# Nanobody substitutions against thioredoxin domain-containing protein 17

The target is thioredoxin domain-containing protein 17 from Endopterygota.

Target sequence: MVSNVEIKGFQEFAKYTQNIDPNGPPVFFYFSGEKSADGNSWCPDCVEAEPIVKAYLTELKKSVIFAYVDVGNREYWKDKACPFRTDSRTRLMVIPTIVKWKGVQRLEGEQCTKRELLQMLFEEED

Starting nanobody, numbered sequentially along the chain: EVQLVESGGGLVQAGGSLRLSCVASGITLRNSILAWYRQPPGNERDWVATILGKSSASADSVKGRFTVSRDNAKNTLYLQMNSLEPEDTATYYCWDTNKLIWGQGTLVTVSS

This is the structural model for those sequences.
């Protein structure tokens, strides 16, 4: 019941958000650093969290859209002008971060590895 | 306007216990994730524990020793710290993820 979407870069992210169906399933964005050819992100915390989040999603019994957002390489992300850091809809301070679209809730960093917090984020009604 | 005010810090011996409080005003707790972070001297802030509704979680470094709780009638978040170690010495902050605001912090010093 989880629909997966992959988004690369800020321009695709911004365009995707303009087309989200407000009556559709809730959308959750997972922001993570770019993956190399090995399939591993340069972001160690993202590498740790991703399998935990994905394992949790296999147990989820409601319909959601899980959108994996590749925020780019380390240099791009570390720039203070990075649009993922400055855009009012994201204002990211750290990756990984999971944001419920149009919700007030997000998880960041080590919080993304805690099943109790994942359950709260994905299953709680706003 | 939203304010978070921490209290309850102080000097305590290793092995001791302390309870921190964070009184919130201008927010509705059911709409916010409240968390404790700490900043050891000369280091970055680290996540300690989070509570929302009936769910809570803590960082591995404090698991089993620290417990987060809240009293909705008093609009107050608590951190019960047991079995304190010198490495727990830090300024402890209350954090509201929705409003992206911090409290002023309360200092905890754990002596050996």

All structures and binding effects described here are computed predictions, and none has been measured in an experiment.

## Asn98 to Leu

Changing the binder's Asn98 to Leu in CDR3 makes no real difference in silico. Neither the polar amide nor its hydrophobic replacement gives a reliable position on the target, so the starting design remains the baseline.

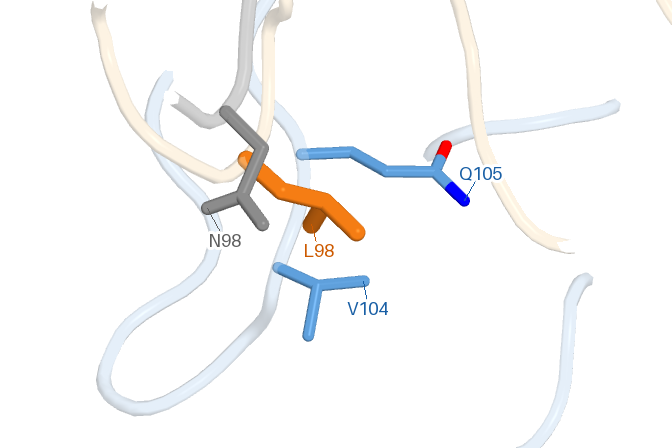
Asn98 to Leu near target Val104 and Gln105, with the old side chain gray, the new one orange and target residues blue. In every panel, a dashed line is a polar contact in that particular model; the text follows the consensus of the predictions, so the two can differ.

## Ser56 to Thr and Thr97 to Ser

Together, Ser56 to Thr in CDR2 and Thr97 to Ser in CDR3 are expected to hurt. Both sites keep a hydroxyl, one gaining a methyl group and the other losing one. The docking stays uncertain, leaving the decline unexplained, and both are dropped.

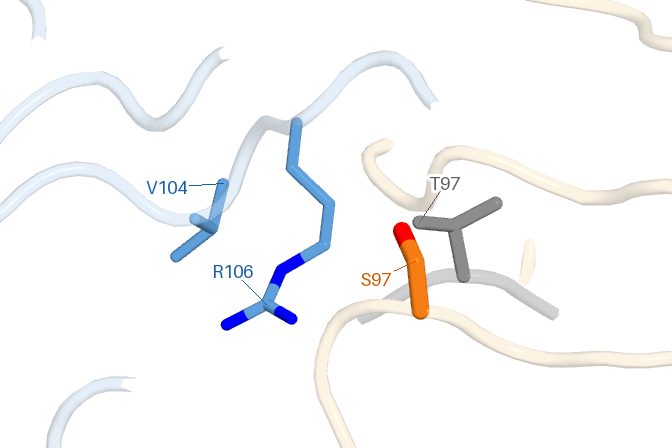
Thr97 to Ser, with target Val104 and Arg106.

## Leu52 to Asn

The variant with Leu52 to Asn in CDR2 underperforms in silico and is discarded. Losing hydrophobic surface may be the cost, but there is no dependable pose in which to check.

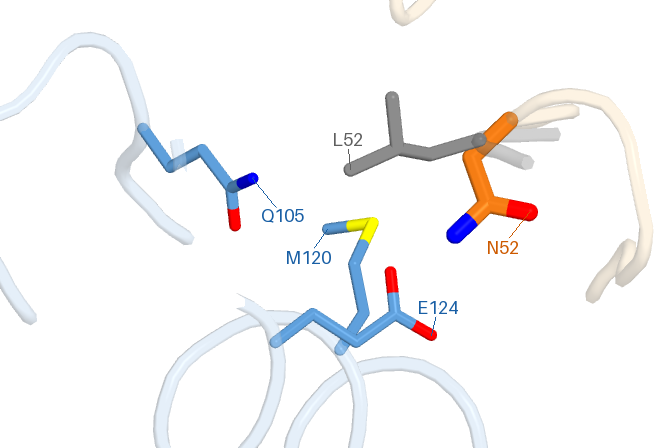
Leu52 to Asn, with target Gln105, Met120 and Glu124.

## Leu52 to Arg and Ser56 to Pro

Combining Leu52 to Arg with Ser56 to Pro is expected to hurt, so neither is kept. CDR2 gains a positive charge and a backbone constraint, but the binder's placement remains unresolved and their effects cannot be separated.

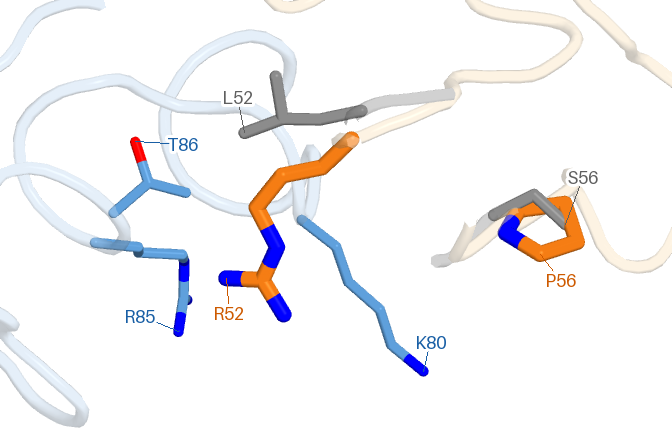
Leu52 to Arg and Ser56 to Pro, with the old binder laid onto the new pose beside target Lys80, Arg85 and Thr86.

## Gly53 to Arg

With Gly53 to Arg in CDR2, the variant outperforms the start in silico and becomes the baseline. The binder now has a pose that can be interpreted, although Arg53 finds no consistent partner in it. Replacing a flexible glycine may steady the loop, but no direct contact explains the gain.

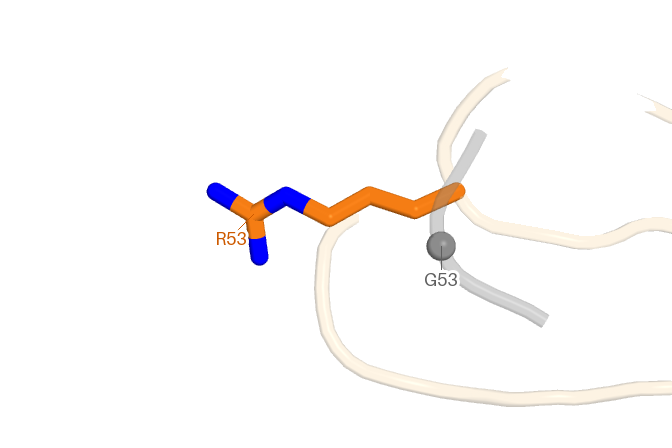
Gly53 to Arg, with no target residue near enough to show.

## Ser56 to Arg

Ser56 to Arg is expected to hurt badly. The CDR2 serine only grazes target Glu116, and although arginine could in principle pair with that acid, the binder loses its defined placement. The site may not accommodate so long a side chain, and serine stays.

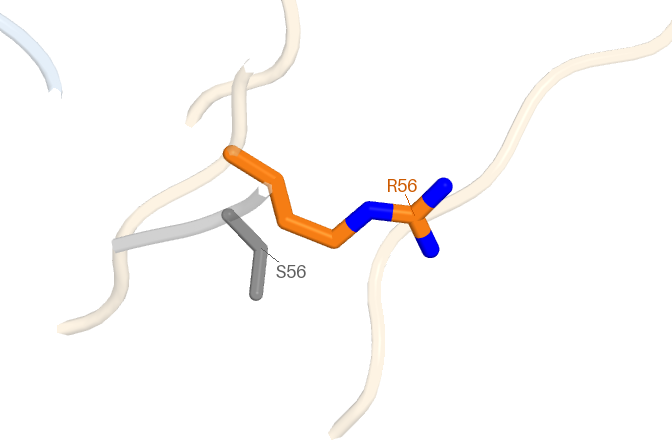
Ser56 to Arg, with no target residue within drawing range.

## Leu52 to Phe

Leu52 to Phe leaves the predicted result essentially unchanged. Leucine rests against Glu116, Leu117 and Met120 on a target helix, whereas the ring meets Met120 and Glu124. The binder's Tyr37 also gains a hydrogen bond to target Glu108. This looks like an even trade, and the baseline stands.

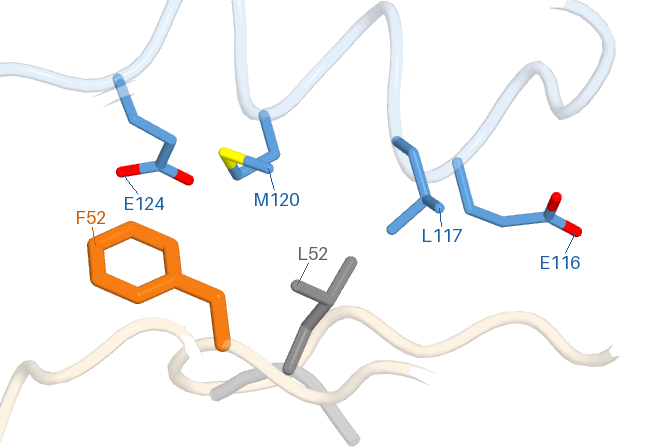
Leu52 to Phe, with target Glu116, Leu117, Met120 and Glu124.

## Ser56 to Arg and Leu100 to Phe

The variant pairing Ser56 to Arg with Leu100 to Phe in CDR3 underperforms severely in silico and is rejected. Ser56 had been skimming target Glu116 and Leu100 had no regular partner; now the whole pose is uncertain. Arg56 alone causes a similar drop, so this says little about Phe100.

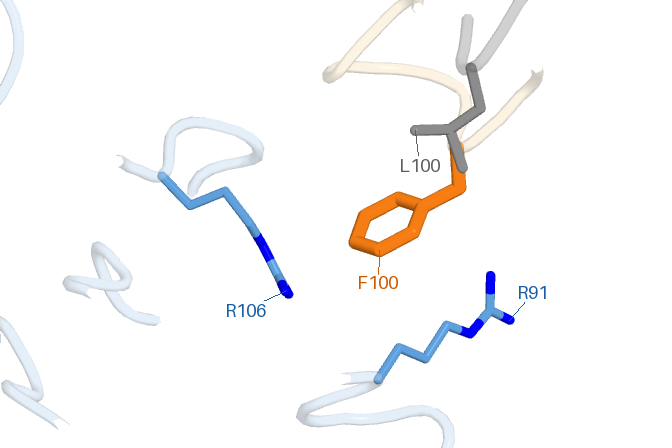
Leu100 to Phe, with target Arg91 and Arg106.

## Ser58 to Gly

No meaningful change is expected from Ser58 to Gly in CDR2. Both residues form a backbone hydrogen bond with target Lys114, which probably explains why the side chain is dispensable. The baseline keeps serine.

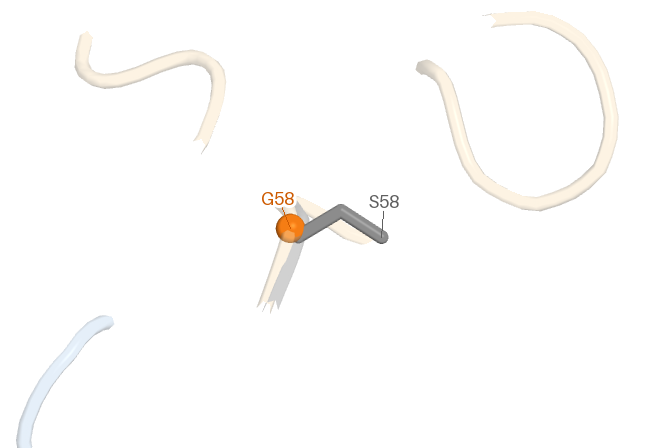
Ser58 to Gly, with no target residue close enough to appear.

## Asn98 to Phe

In silico, Asn98 to Phe performs on a par with the baseline and is not adopted. Asparagine's hydrogen bond to target Gln105 gives way to ring contact with target Val104 and Gln105. This loop appears to accept either kind of interaction.

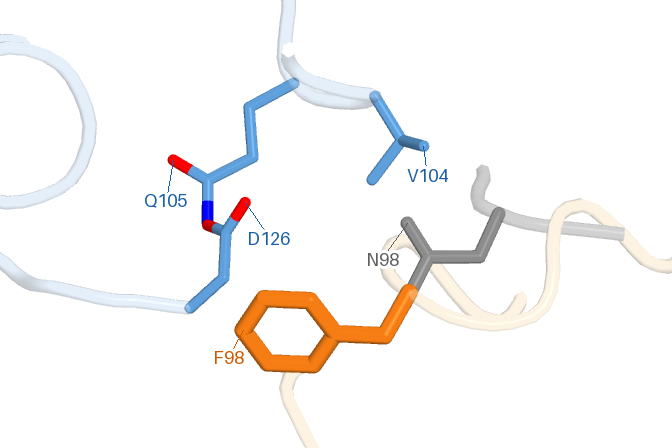
Asn98 to Phe, with target Val104, Gln105 and Asp126.

## Leu52 to Phe and Leu100 to Phe

Leu52 to Phe and Leu100 to Phe together are expected to help, and both enter the baseline. Position 52 narrows its contacts from three helix residues to target Met120. Where Leu100 had no lasting partner, Phe100 lies against target Arg91 and Arg106, whose flat, positive groups suit an aromatic face. The binder's Trp95 also gains contact with target Met93, and its Thr97 with target Arg106.

Since Phe52 alone is neutral, Phe100 is the likelier source of the gain, though it may need its partner.

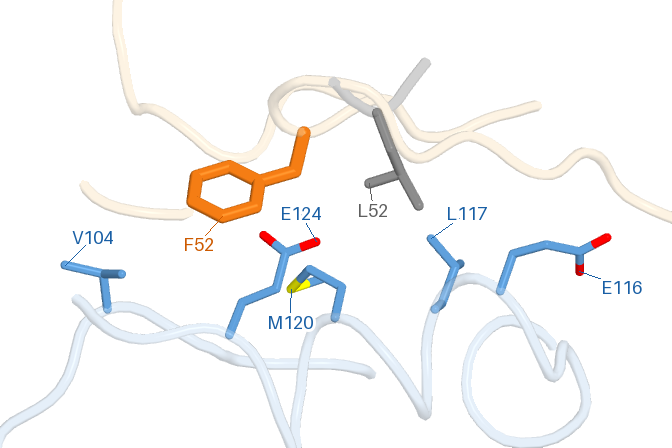
Leu52 to Phe, with target Val104, Glu116, Leu117, Met120 and Glu124.

## Phe52 to Ile and Ser58 to Ala

A large setback is predicted for Phe52 to Ile with Ser58 to Ala: the pair is expected to hurt and is discarded. Ile52 keeps contact with target Met120 and adds Leu117, Ala58 preserves the backbone bond to target Lys114, and the binder's Arg53 also reaches Met120. These contacts do not account for the loss.

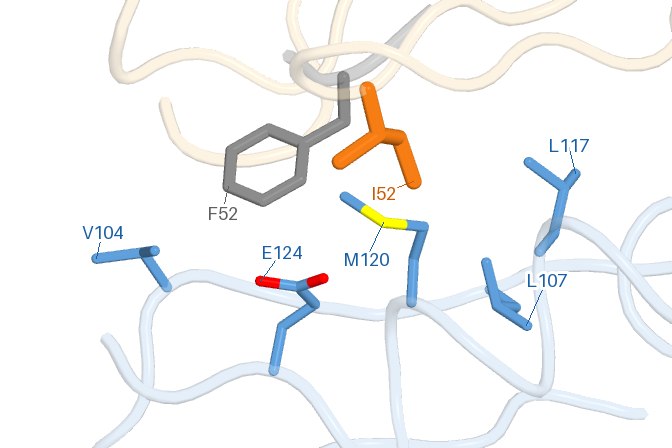
Phe52 to Ile, with target Val104, Leu107, Leu117, Met120 and Glu124.

## Ala59 to Lys and Thr97 to Tyr

The variant carrying Ala59 to Lys in CDR2 and Thr97 to Tyr underperforms by a wide margin in silico. Position 59 only brushes target Glu110 and Lys114 in either form. Tyr97 retains threonine's contact with target Arg106 and adds hydrogen bonds to target Glu108 and Gln111.

Elsewhere, the binder's Ser58 loses its bond to target Lys114, and Arg53 trades a salt bridge with target Glu124, present in the current baseline, for a backbone bond to target Asp126. Those losses may outweigh the new bonds. Neither substitution can be singled out, and neither is kept.

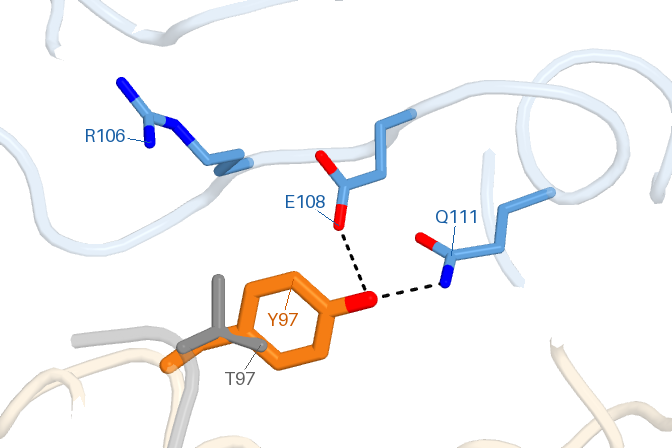
Thr97 to Tyr, with target Arg106, Glu108 and Gln111.

## Arg53 to Trp

Replacing Arg53 with Trp is expected to hurt. Besides its salt bridge with target Glu124, arginine hydrogen-bonds to the backbone of target Glu125, while tryptophan holds on to nothing consistently. The target's acidic tail seems to prefer a flexible positive side chain, so Arg53 stays.

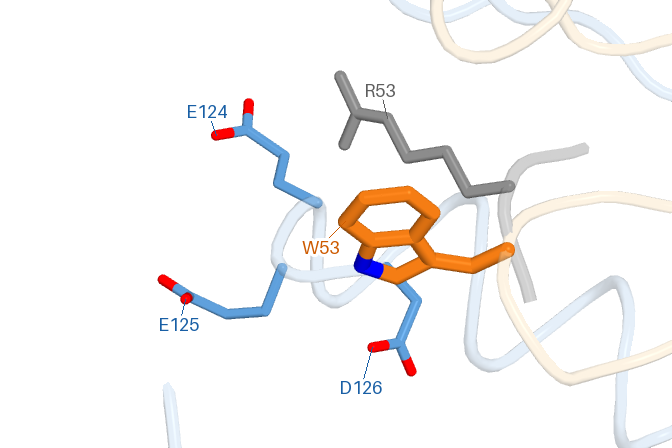
Arg53 to Trp, with target Glu124, Glu125 and Asp126.

## Phe100 to Tyr

Phe100 to Tyr underperforms the baseline in silico. Tyrosine still touches target Arg106 and gains a hydrogen bond to it, but leaves target Arg91. The binder's Trp95 and Thr97 also lose their contacts with target Met93 and Arg106, respectively. The hydroxyl may shift CDR3 at a net cost, and phenylalanine is retained.

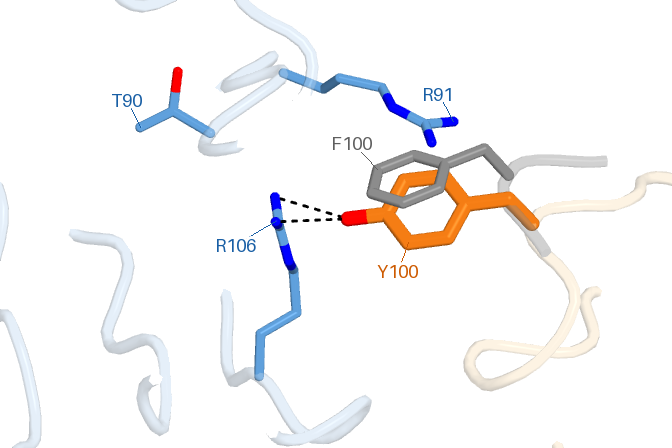
Phe100 to Tyr, with target Thr90, Arg91 and Arg106.

## Ile33 to Tyr and Phe52 to Tyr

Introducing Ile33 to Tyr in CDR1 alongside Phe52 to Tyr is expected to hurt, and the baseline is unchanged. Tyr33 keeps isoleucine's contacts with target Gln105 and Met120 and reaches target Arg106, bonding to its backbone. Tyr52 adds target Val104 to its Met120 contact. Two larger, more polar side chains might crowd this patch, but the contacts show no clear cause.

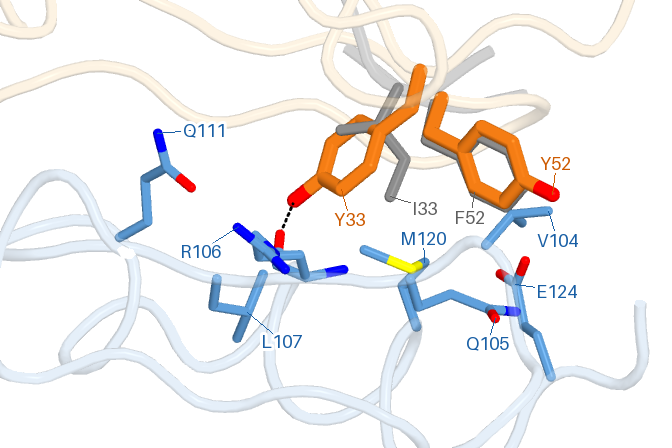
Ile33 to Tyr and Phe52 to Tyr, with target Val104, Gln105, Arg106, Leu107, Gln111, Met120 and Glu124.

## Thr97 to Gln

With Thr97 to Gln, the variant strongly outperforms the baseline in silico and replaces it. Threonine simply leans on target Arg106. Glutamine hydrogen-bonds to that residue's backbone and to target Gln111, while lying along target Glu108. Its slender amide, both donor and acceptor, seems well suited to linking the target's strand and helix.

The binder's Tyr37 gives up a bond to target Gln111 but gains contact with target Met93, and Trp95 gains a bond to target Glu108.

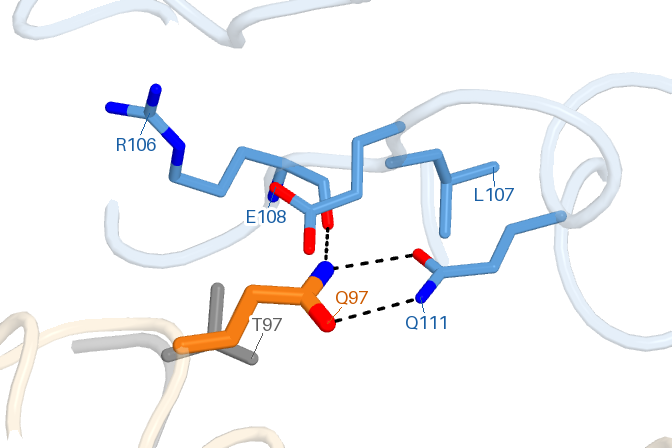
Thr97 to Gln, with target Arg106, Leu107, Glu108 and Gln111.

## Ser55 to Thr and Phe100 to Arg

Ser55 to Thr in CDR2 plus Phe100 to Arg is expected to hurt, and both are set aside. Ser55 touches target Met120 and hydrogen-bonds to Glu124, whereas Thr55 meets Glu116 instead. Arg100 replaces the ring with a positive charge beside target Arg91 and Arg106, inviting repulsion.

The binder's Tyr37 regains its bond to target Gln111, but Ile33, Tyr37 and Phe52 lose contact with target Arg106, Met93 and Val104, respectively. Either substitution could contribute.

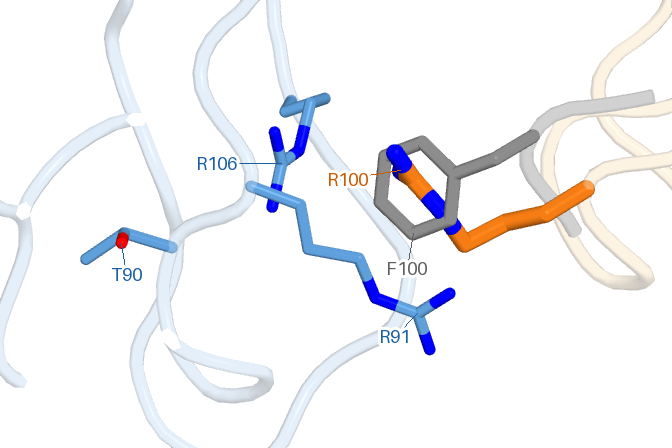
Phe100 to Arg, with target Thr90, Arg91 and Arg106.

## Gln97 to Trp

The Gln97 to Trp variant underperforms sharply in silico, so glutamine stays. Tryptophan merely rests on target Arg106, losing both hydrogen bonds and the contact with target Glu108. Neighbors rearrange too: the binder's Ile33 moves from target Arg106 to Met120, Tyr37 moves from target Met93 to Gln111, and Thr50 loses its bond to target Gln111. The bulky ring apparently cannot reproduce the amide's network.

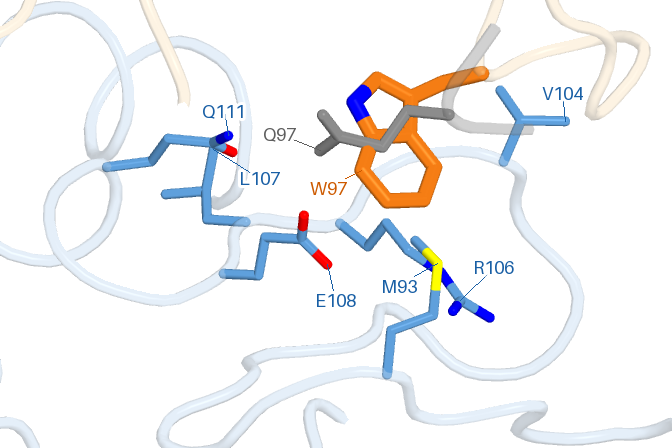
Gln97 to Trp, with target Met93, Val104, Arg106, Leu107, Glu108 and Gln111.

## The final design

The best design carries Leu52 to Phe, Gly53 to Arg, Thr97 to Gln and Leu100 to Phe. It far outperforms the start in silico and has a confidently predicted interface.

Final sequence: EVQLVESGGGLVQAGGSLRLSCVASGITLRNSILAWYRQPPGNERDWVATIFRKSSASADSVKGRFTVSRDNAKNTLYLQMNSLEPEDTATYYCWDQNKFIWGQGTLVTVSS

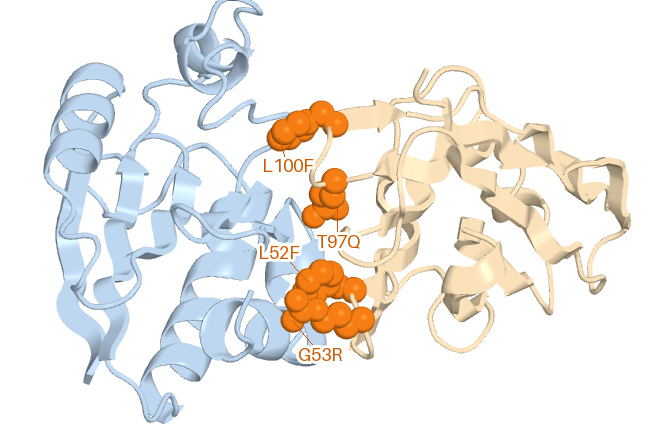
The final complex, with the target pale blue, the binder pale orange and side chains that differ from the start as orange spheres.

## What this target wants

In CDR3, the predictions favor a slim amide at position 97, bonded to the backbone of target Arg106 and to Gln111, and a plain aromatic ring at 100 against target Arg91 and Arg106. In CDR2, they favor a hydrophobic residue at 52 beside target Met120, arginine at 53 facing target Glu124, and small residues at 55 and 56. Positions 58 and 98 appear more tolerant.

Other binder residues complete the modelled interface. Ile33 covers target Val104 to Arg106, while Tyr37, Trp95 and Trp102 gather around target Met93. Trp47, Thr50 and Ala57 meet target Leu117, and Asp60 pairs with target Lys114.

The predictions argue against arginine at 56, tryptophan at 53 or 97, and tyrosine at 100. Paired substitutions also suggest avoiding a positive charge at 100 and tyrosine at 97. Extra contacts alone are a poor guide, since several variants gain hydrogen bonds and still fare worse in silico.